# Reading a nanobody interface with an ArsR family regulator

The surface this nanobody covers is mostly helical, with neighbouring loops and a little strand at its edges. It belongs to an ArsR family transcriptional regulator from Bacteroidota, and the sequence shown may be one domain of that protein.

Target: MFEIGGDERKVLLCLIHAETPITVMEDTGFPINVTVDIIRQLHHYGYIKAIGKDDKVLGSFDIDKIRKTRFQLTSKGFNEIGS

Starting nanobody: QVQLQESGGGLVQAGGSLRLSCAASGSSFNVDLVGWYRQAPGKEREFVAGIFDGDDTEYADSVKGRFTISRDNAKNTVYLQMNSLKPEDTAVYYCAVIEIYRGYYGRGSLTENTYWGQGTQVTVSS

Numbering runs sequentially along each chain, with no antibody scheme. All structures and outcomes here come from computation, and no affinity has been measured.

On one side of the site, the target's F78, N79, I81 and G82 meet mainly the binder's framework. On the other, its R9, K10, L13 and D27 meet CDR3, while I16, H17 and K49 face CDR2. Each variant mutates the running best, initially the starting nanobody, and is compared with it.

## 1. F52->V/T111->S

The short version for F52->V/T111->S: likely better binding, as predicted. In CDR2, valine keeps the phenylalanine's contacts with the target's I16 and F78 but lets go of H17. Binder L33 now reaches the target's I16, and binder E58 hydrogen-bonds to its Q72, so the smaller side chain may let its neighbours settle. Position 111 has no steady contact either way, though the two mutations cannot be separated. This becomes the running best.

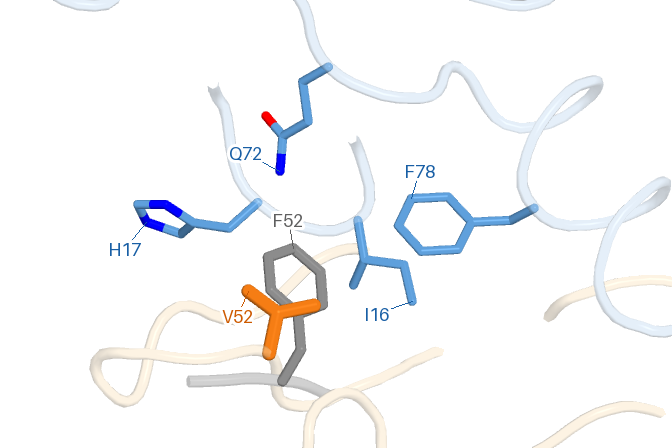
F52->V beside target I16, H17, Q72 and F78, with the old side chain gray, the new one orange and target residues blue. These views use one predicted model apiece and draw its polar contacts as dashes; some don't hold up in repeat predictions, and the text doesn't count them.

## 2. D56->F

The D56->F variant is predicted to bind about as well as the running best. This CDR2 position trades a hydrogen bond to the target's H17 for packing against it, and binder V52 also touches H17. Histidine accepts both polar and aromatic partners, which may explain the even exchange. D56 stays.

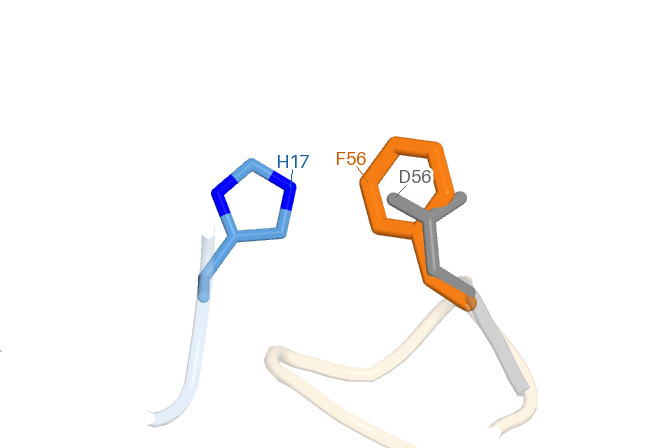
D56->F beside target H17.

## 3. Y105->W/L110->T

Y105->W/L110->T is worth a look, because it impairs predicted binding. Both mutations are in CDR3, where position 105 only grazes the target's E26 with either ring. Threonine at 110 still meets the target's K10 and L13, but replaces packing on D27 with a hydrogen bond to its backbone. That bond may not repay the lost greasy surface. Neither mutation is kept.

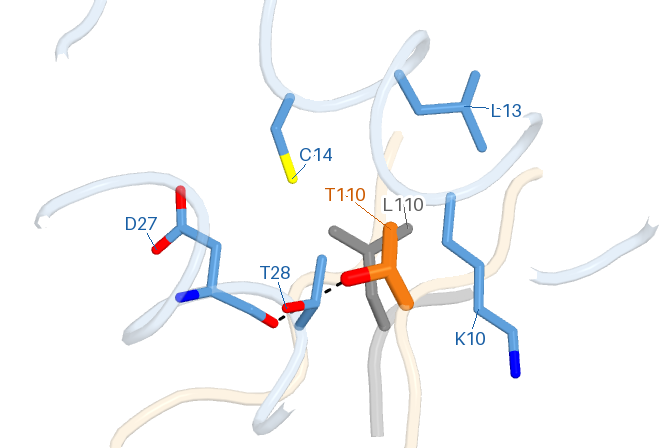
L110->T among target K10, L13, C14, D27 and T28.

## 4. V52->W/D56->N/R102->H

For V52->W/D56->N/R102->H, the prediction is weaker binding. Tryptophan adds contact with the target's H17, but N56 loses its hold on that residue, and H102 in CDR3 gives up the salt bridge to the target's D27. Binder E58 also loses its bond to Q72. Any of these could contribute, and the variant is dropped.

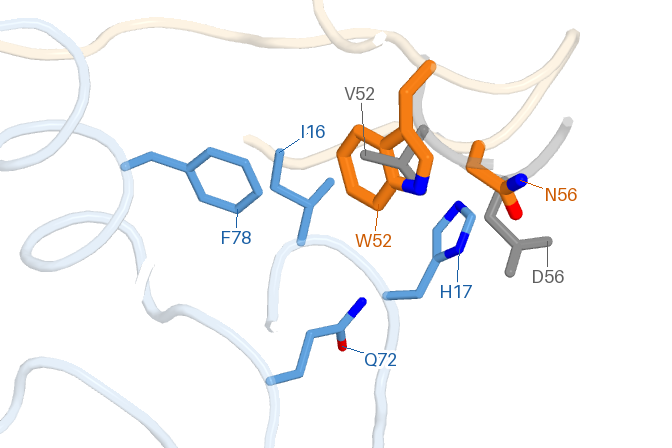
V52->W and D56->N near target I16, H17, Q72 and F78.

## 5. I100->T/R102->Q

The I100->T/R102->Q variant is modelled as roughly equal in binding to the running best. Threonine, branched like isoleucine, still packs on the target's L13. Glutamine replaces the salt bridge to the target's D27 with a hydrogen bond to its backbone, suggesting that the charge is dispensable when another polar contact stands in. The running best is unchanged.

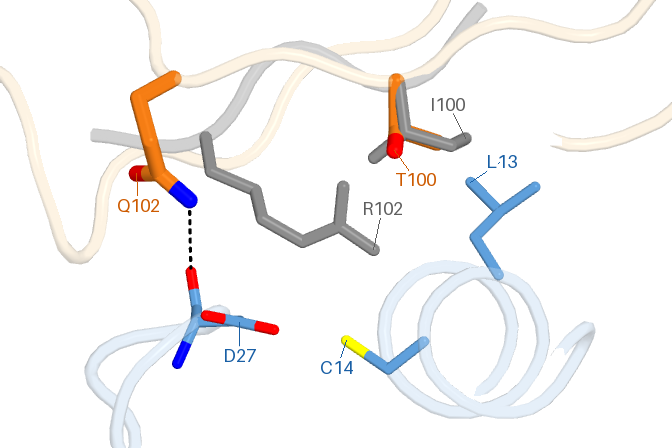
R102->Q and I100->T near target L13, C14 and D27.

## 6. Y59->F/L110->V

Y59->F/L110->V hardly moves predicted binding. Position 59 in CDR2 only brushes the target's S75, with or without its hydroxyl. Valine at 110 keeps the target's K10, L13 and D27 and adds T28. It resembles threonine in shape, so the contrast with variant 3 hints at a preference for nonpolar character, although the accompanying mutations differ. Neither change is carried forward.

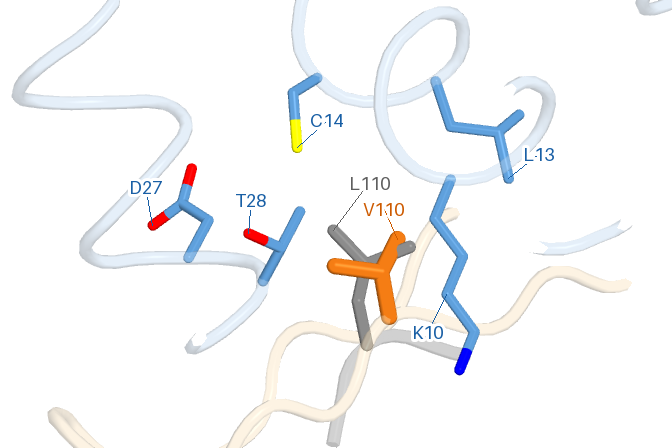
L110->V among target K10, L13, C14, D27 and T28.

## 7. L33->S

The short version for L33->S: weaker binding is expected. In CDR1, leucine spans the target's I16 and F78, whereas serine reaches only I16. Binder E58 also loses its bond to Q72. With just one mutation the cause is clear, and the likely mechanism is that a small polar side chain leaves this hydrophobic patch underfilled. L33 stays.

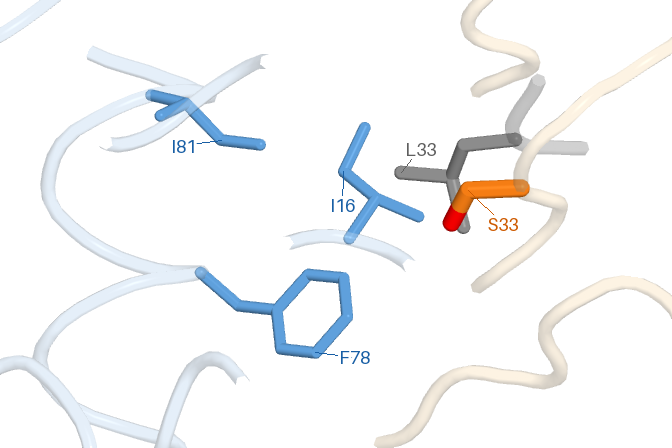
L33->S near target I16, F78 and I81.

## 8. V52->Y/G108->Q/S109->N

The V52->Y/G108->Q/S109->N variant is a worse predicted binder than the running best. Tyrosine adds packing on the target's H17 and hydrogen-bonds to Q72, but binder E58 loses Q72 and binder L33 loses I16. Tryptophan brought those same losses, suggesting that large rings crowd their neighbours. The two CDR3 mutations stay at the fringe of the interface but may share the blame. All three are discarded.

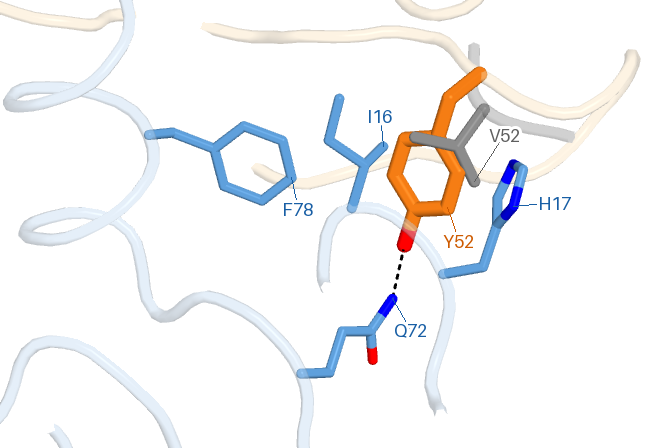
V52->Y among target I16, H17, Q72 and F78.

## 9. D53->S

D53->S is worth a look, because it improves predicted binding. Aspartate in CDR2 packs on the target's H17, while serine scarcely reaches it, and nothing else is gained. The contacts do not explain the result, though one possibility is that holding a carboxylate there without a hydrogen bond is costly. S53 joins the running best.

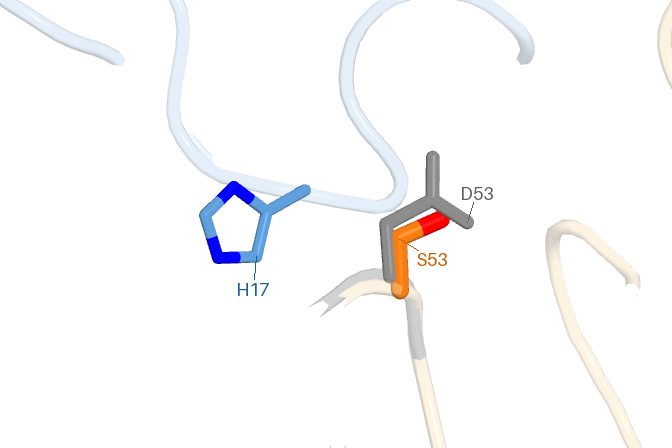
D53->S beside target H17.

## 10. E58->L/G106->K

For E58->L/G106->K, the prediction is far weaker binding. Leucine in CDR2 still packs on the target's F78 but cannot hydrogen-bond to Q72. Binder V52 loses F78, and binder D56 loses H17. Losing the glutamate is the more visible explanation, yet replacing a glycine could disturb CDR3 even though position 106 has no steady contact. The variant is rejected.

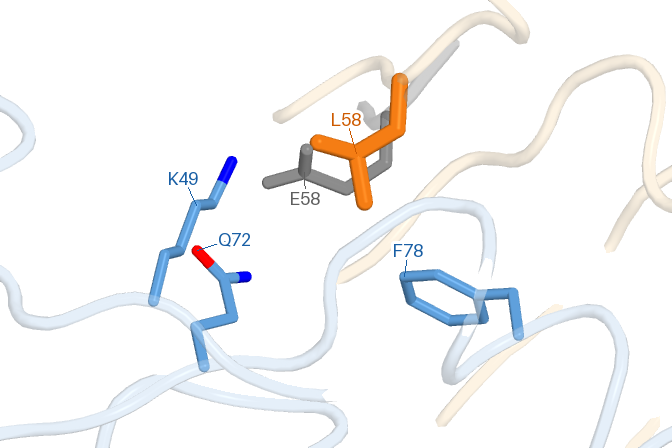
E58->L near target K49, Q72 and F78.

## 11. L33->F/D56->E/E112->D

The L33->F/D56->E/E112->D variant is computed to bind less well than the running best. Both acid swaps preserve their contacts, E56 with the target's H17 and D112 with its R9 and L13. Phenylalanine at 33 keeps the target's F78 but loses I16, making a poor fit of the ring the leading suspect. None is kept.

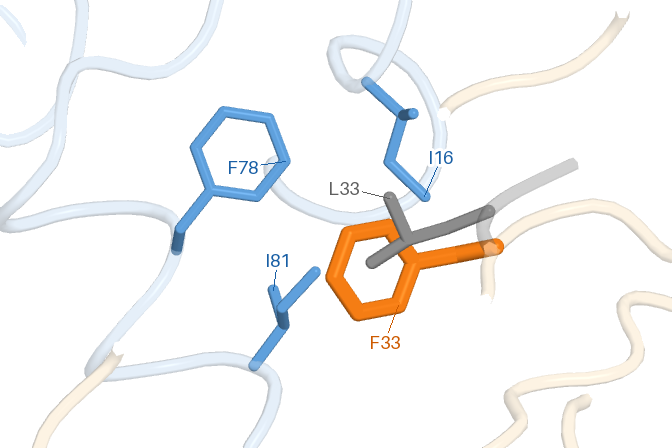
L33->F near target I16, F78 and I81.

## 12. L33->M

L33->M lowers predicted binding. Methionine holds the target's F78 but misses I16, and the hydrogen bonds from binder D56 to H17 and binder E58 to Q72 disappear. A salt bridge from E58 to the target's K49 does not make up the difference. Greasiness alone seems insufficient here, and leucine's branched shape probably matters. L33 remains.

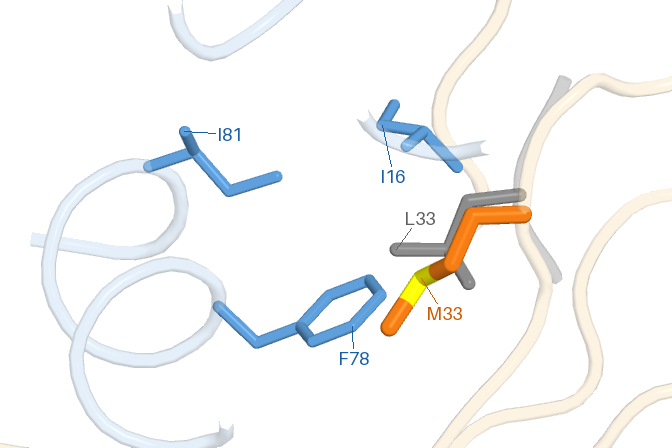
L33->M near target I16, F78 and I81.

## 13. I100->W/G108->T/L110->H

The short version for I100->W/G108->T/L110->H: much worse predicted binding. Tryptophan extends from the target's L13 to C14. Position 108 loses a backbone hydrogen bond with the target's T28, and histidine at 110 leaves K10, instead meeting T28 and the backbone of D27. Three larger side chains may force CDR3 to rearrange, but no single one can be blamed. The running best stands.

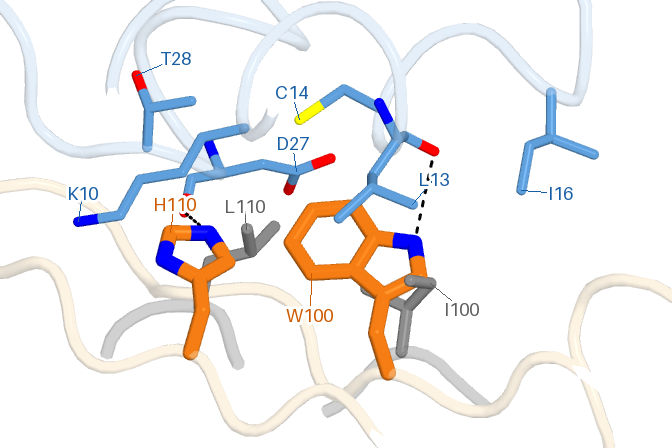
L110->H and I100->W near target K10, L13, C14, I16, D27 and T28.

## 14. V52->S/Y105->G/R107->T

The V52->S/Y105->G/R107->T variant is predicted to bind far less well than the running best. Serine hydrogen-bonds to the target's H17 but abandons I16 and F78. Binder Y37 stops packing on F78, and binder E58 exchanges Q72 for K49. The hydrophobic centre appears to loosen, although the CDR3 mutations, at positions with little target contact, could also alter the loop. None is retained.

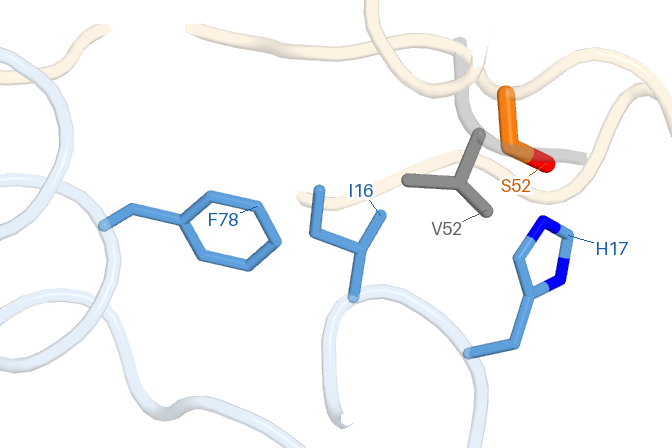
V52->S near target I16, H17 and F78.

## 15. N30->G/I100->V/E112->A

N30->G/I100->V/E112->A is worth a look, because it strengthens predicted binding. Position 30 in CDR1 has no steady contact before or after. V100 and A112 both still pack on the target's L13, although alanine gives up the salt bridge to R9. Binder L110 regains L13, and binder E58 pairs with K49 while keeping Q72. Smaller side chains may let CDR3 sit more snugly, but the credit belongs to the set. All three enter the running best.

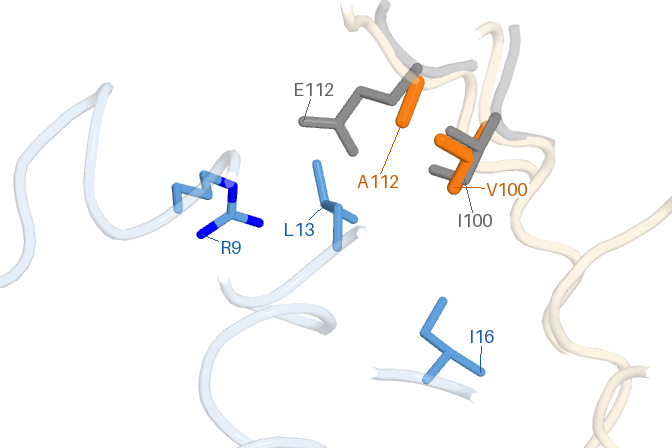
E112->A and I100->V near target R9, L13 and I16.

## 16. L33->M

For L33->M on this updated background, the prediction is weaker binding. As in variant 12, methionine keeps the target's F78 without I16, and the binder's hydrogen bonds to H17 and Q72 are lost. The repeat strengthens the case for leucine's shape, and L33 stays.

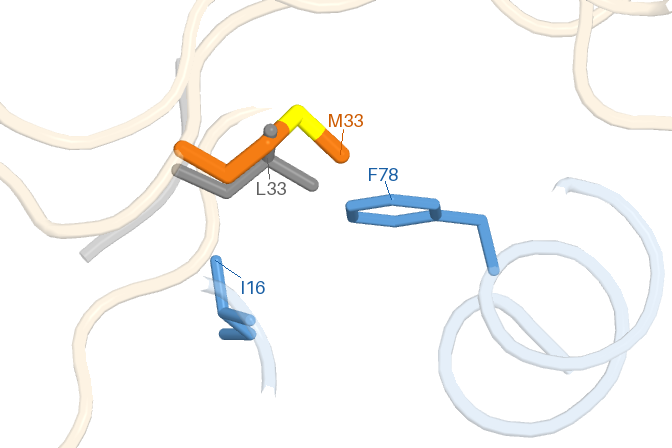
L33->M beside target I16 and F78.

## 17. G54->T/L110->I

The G54->T/L110->I variant is a poorer modelled binder than the running best. Threonine in CDR2 packs on the target's H17, while binder D56 loses its bond there. Isoleucine at 110 keeps the target's K10 and L13 but exchanges D27 for C14 and T28. Since valine was tolerated at 110, losing the flexible glycine is a plausible cause, though it is not isolated. Both are dropped.

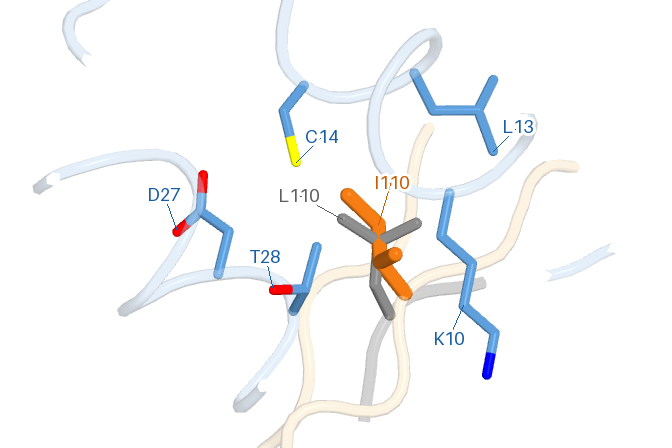
L110->I among target K10, L13, C14, D27 and T28.

## 18. V52->A/D56->L

V52->A/D56->L reduces predicted binding. Alanine loses the target's F78 and only skims I16 and H17, while binder E58 loses Q72. Leucine at 56 swaps a hydrogen bond to H17 for packing, a trade that phenylalanine made without evident cost. That points to alanine being too small at 52. Neither mutation is kept.

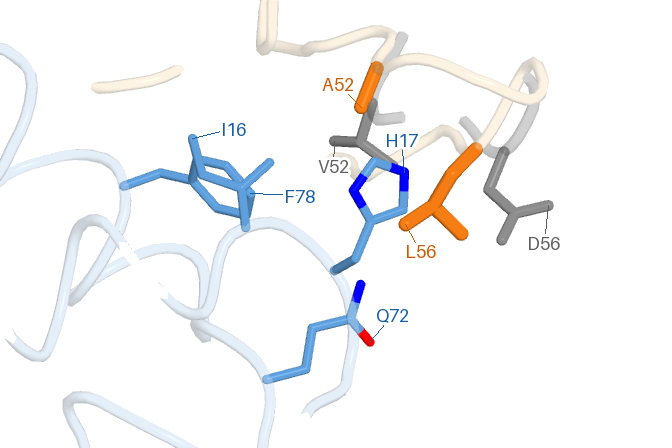
V52->A and D56->L near target I16, H17, Q72 and F78.

## The resulting design

The overall best is variant 15, which carries N30->G/F52->V/D53->S/I100->V/T111->S/E112->A. Its predicted binding is far better than that of the starting nanobody, and its interface is modelled with confidence.

Final nanobody: QVQLQESGGGLVQAGGSLRLSCAASGSSFGVDLVGWYRQAPGKEREFVAGIVSGDDTEYADSVKGRFTISRDNAKNTVYLQMNSLKPEDTAVYYCAVIEVYRGYYGRGSLSANTYWGQGTQVTVSS

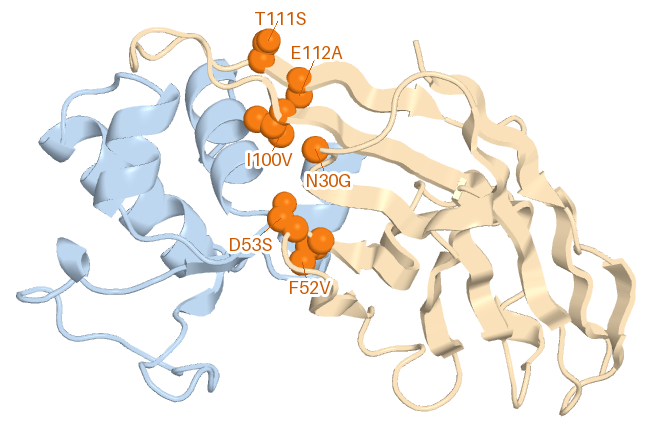
The whole final complex, with the target pale blue, the binder pale orange and side chains that differ from the start as orange spheres.

## What this target wants

The predictions favor a closely fitted hydrophobic cover over the target's I16 and F78. Leucine at binder position 33 outperforms both serine and methionine in single mutations. Valine appears to suit 52, where variants with large rings, alanine or serine all fare worse, though always alongside other mutations. Framework residues Y37, F47 and W116, with I98 in CDR3, cover the target's F78 to G82 region and remain untested.

At the polar edge, the predictions favor glutamate at binder position 58, reaching the target's Q72 and K49. Every variant that loses its Q72 bond fares worse, whereas gaining K49 alone is no rescue. Near the target's H17, serine is preferred to aspartate at binder position 53, and 56 accepts either aspartate or phenylalanine.

Around the target's L13, the predictions favor compact side chains: valine at binder position 100, leucine or perhaps valine at 110, and alanine at 112. The salt bridge to the target's R9 appears expendable, and its D27 accepts arginine or glutamine at binder position 102.

The changes to avoid are bulky rings at binder positions 52 and 100, and polar replacements at 33, 52 and 110. The glycines at 54, 106 and 108 also deserve caution, since each is replaced only in variants predicted to bind worse.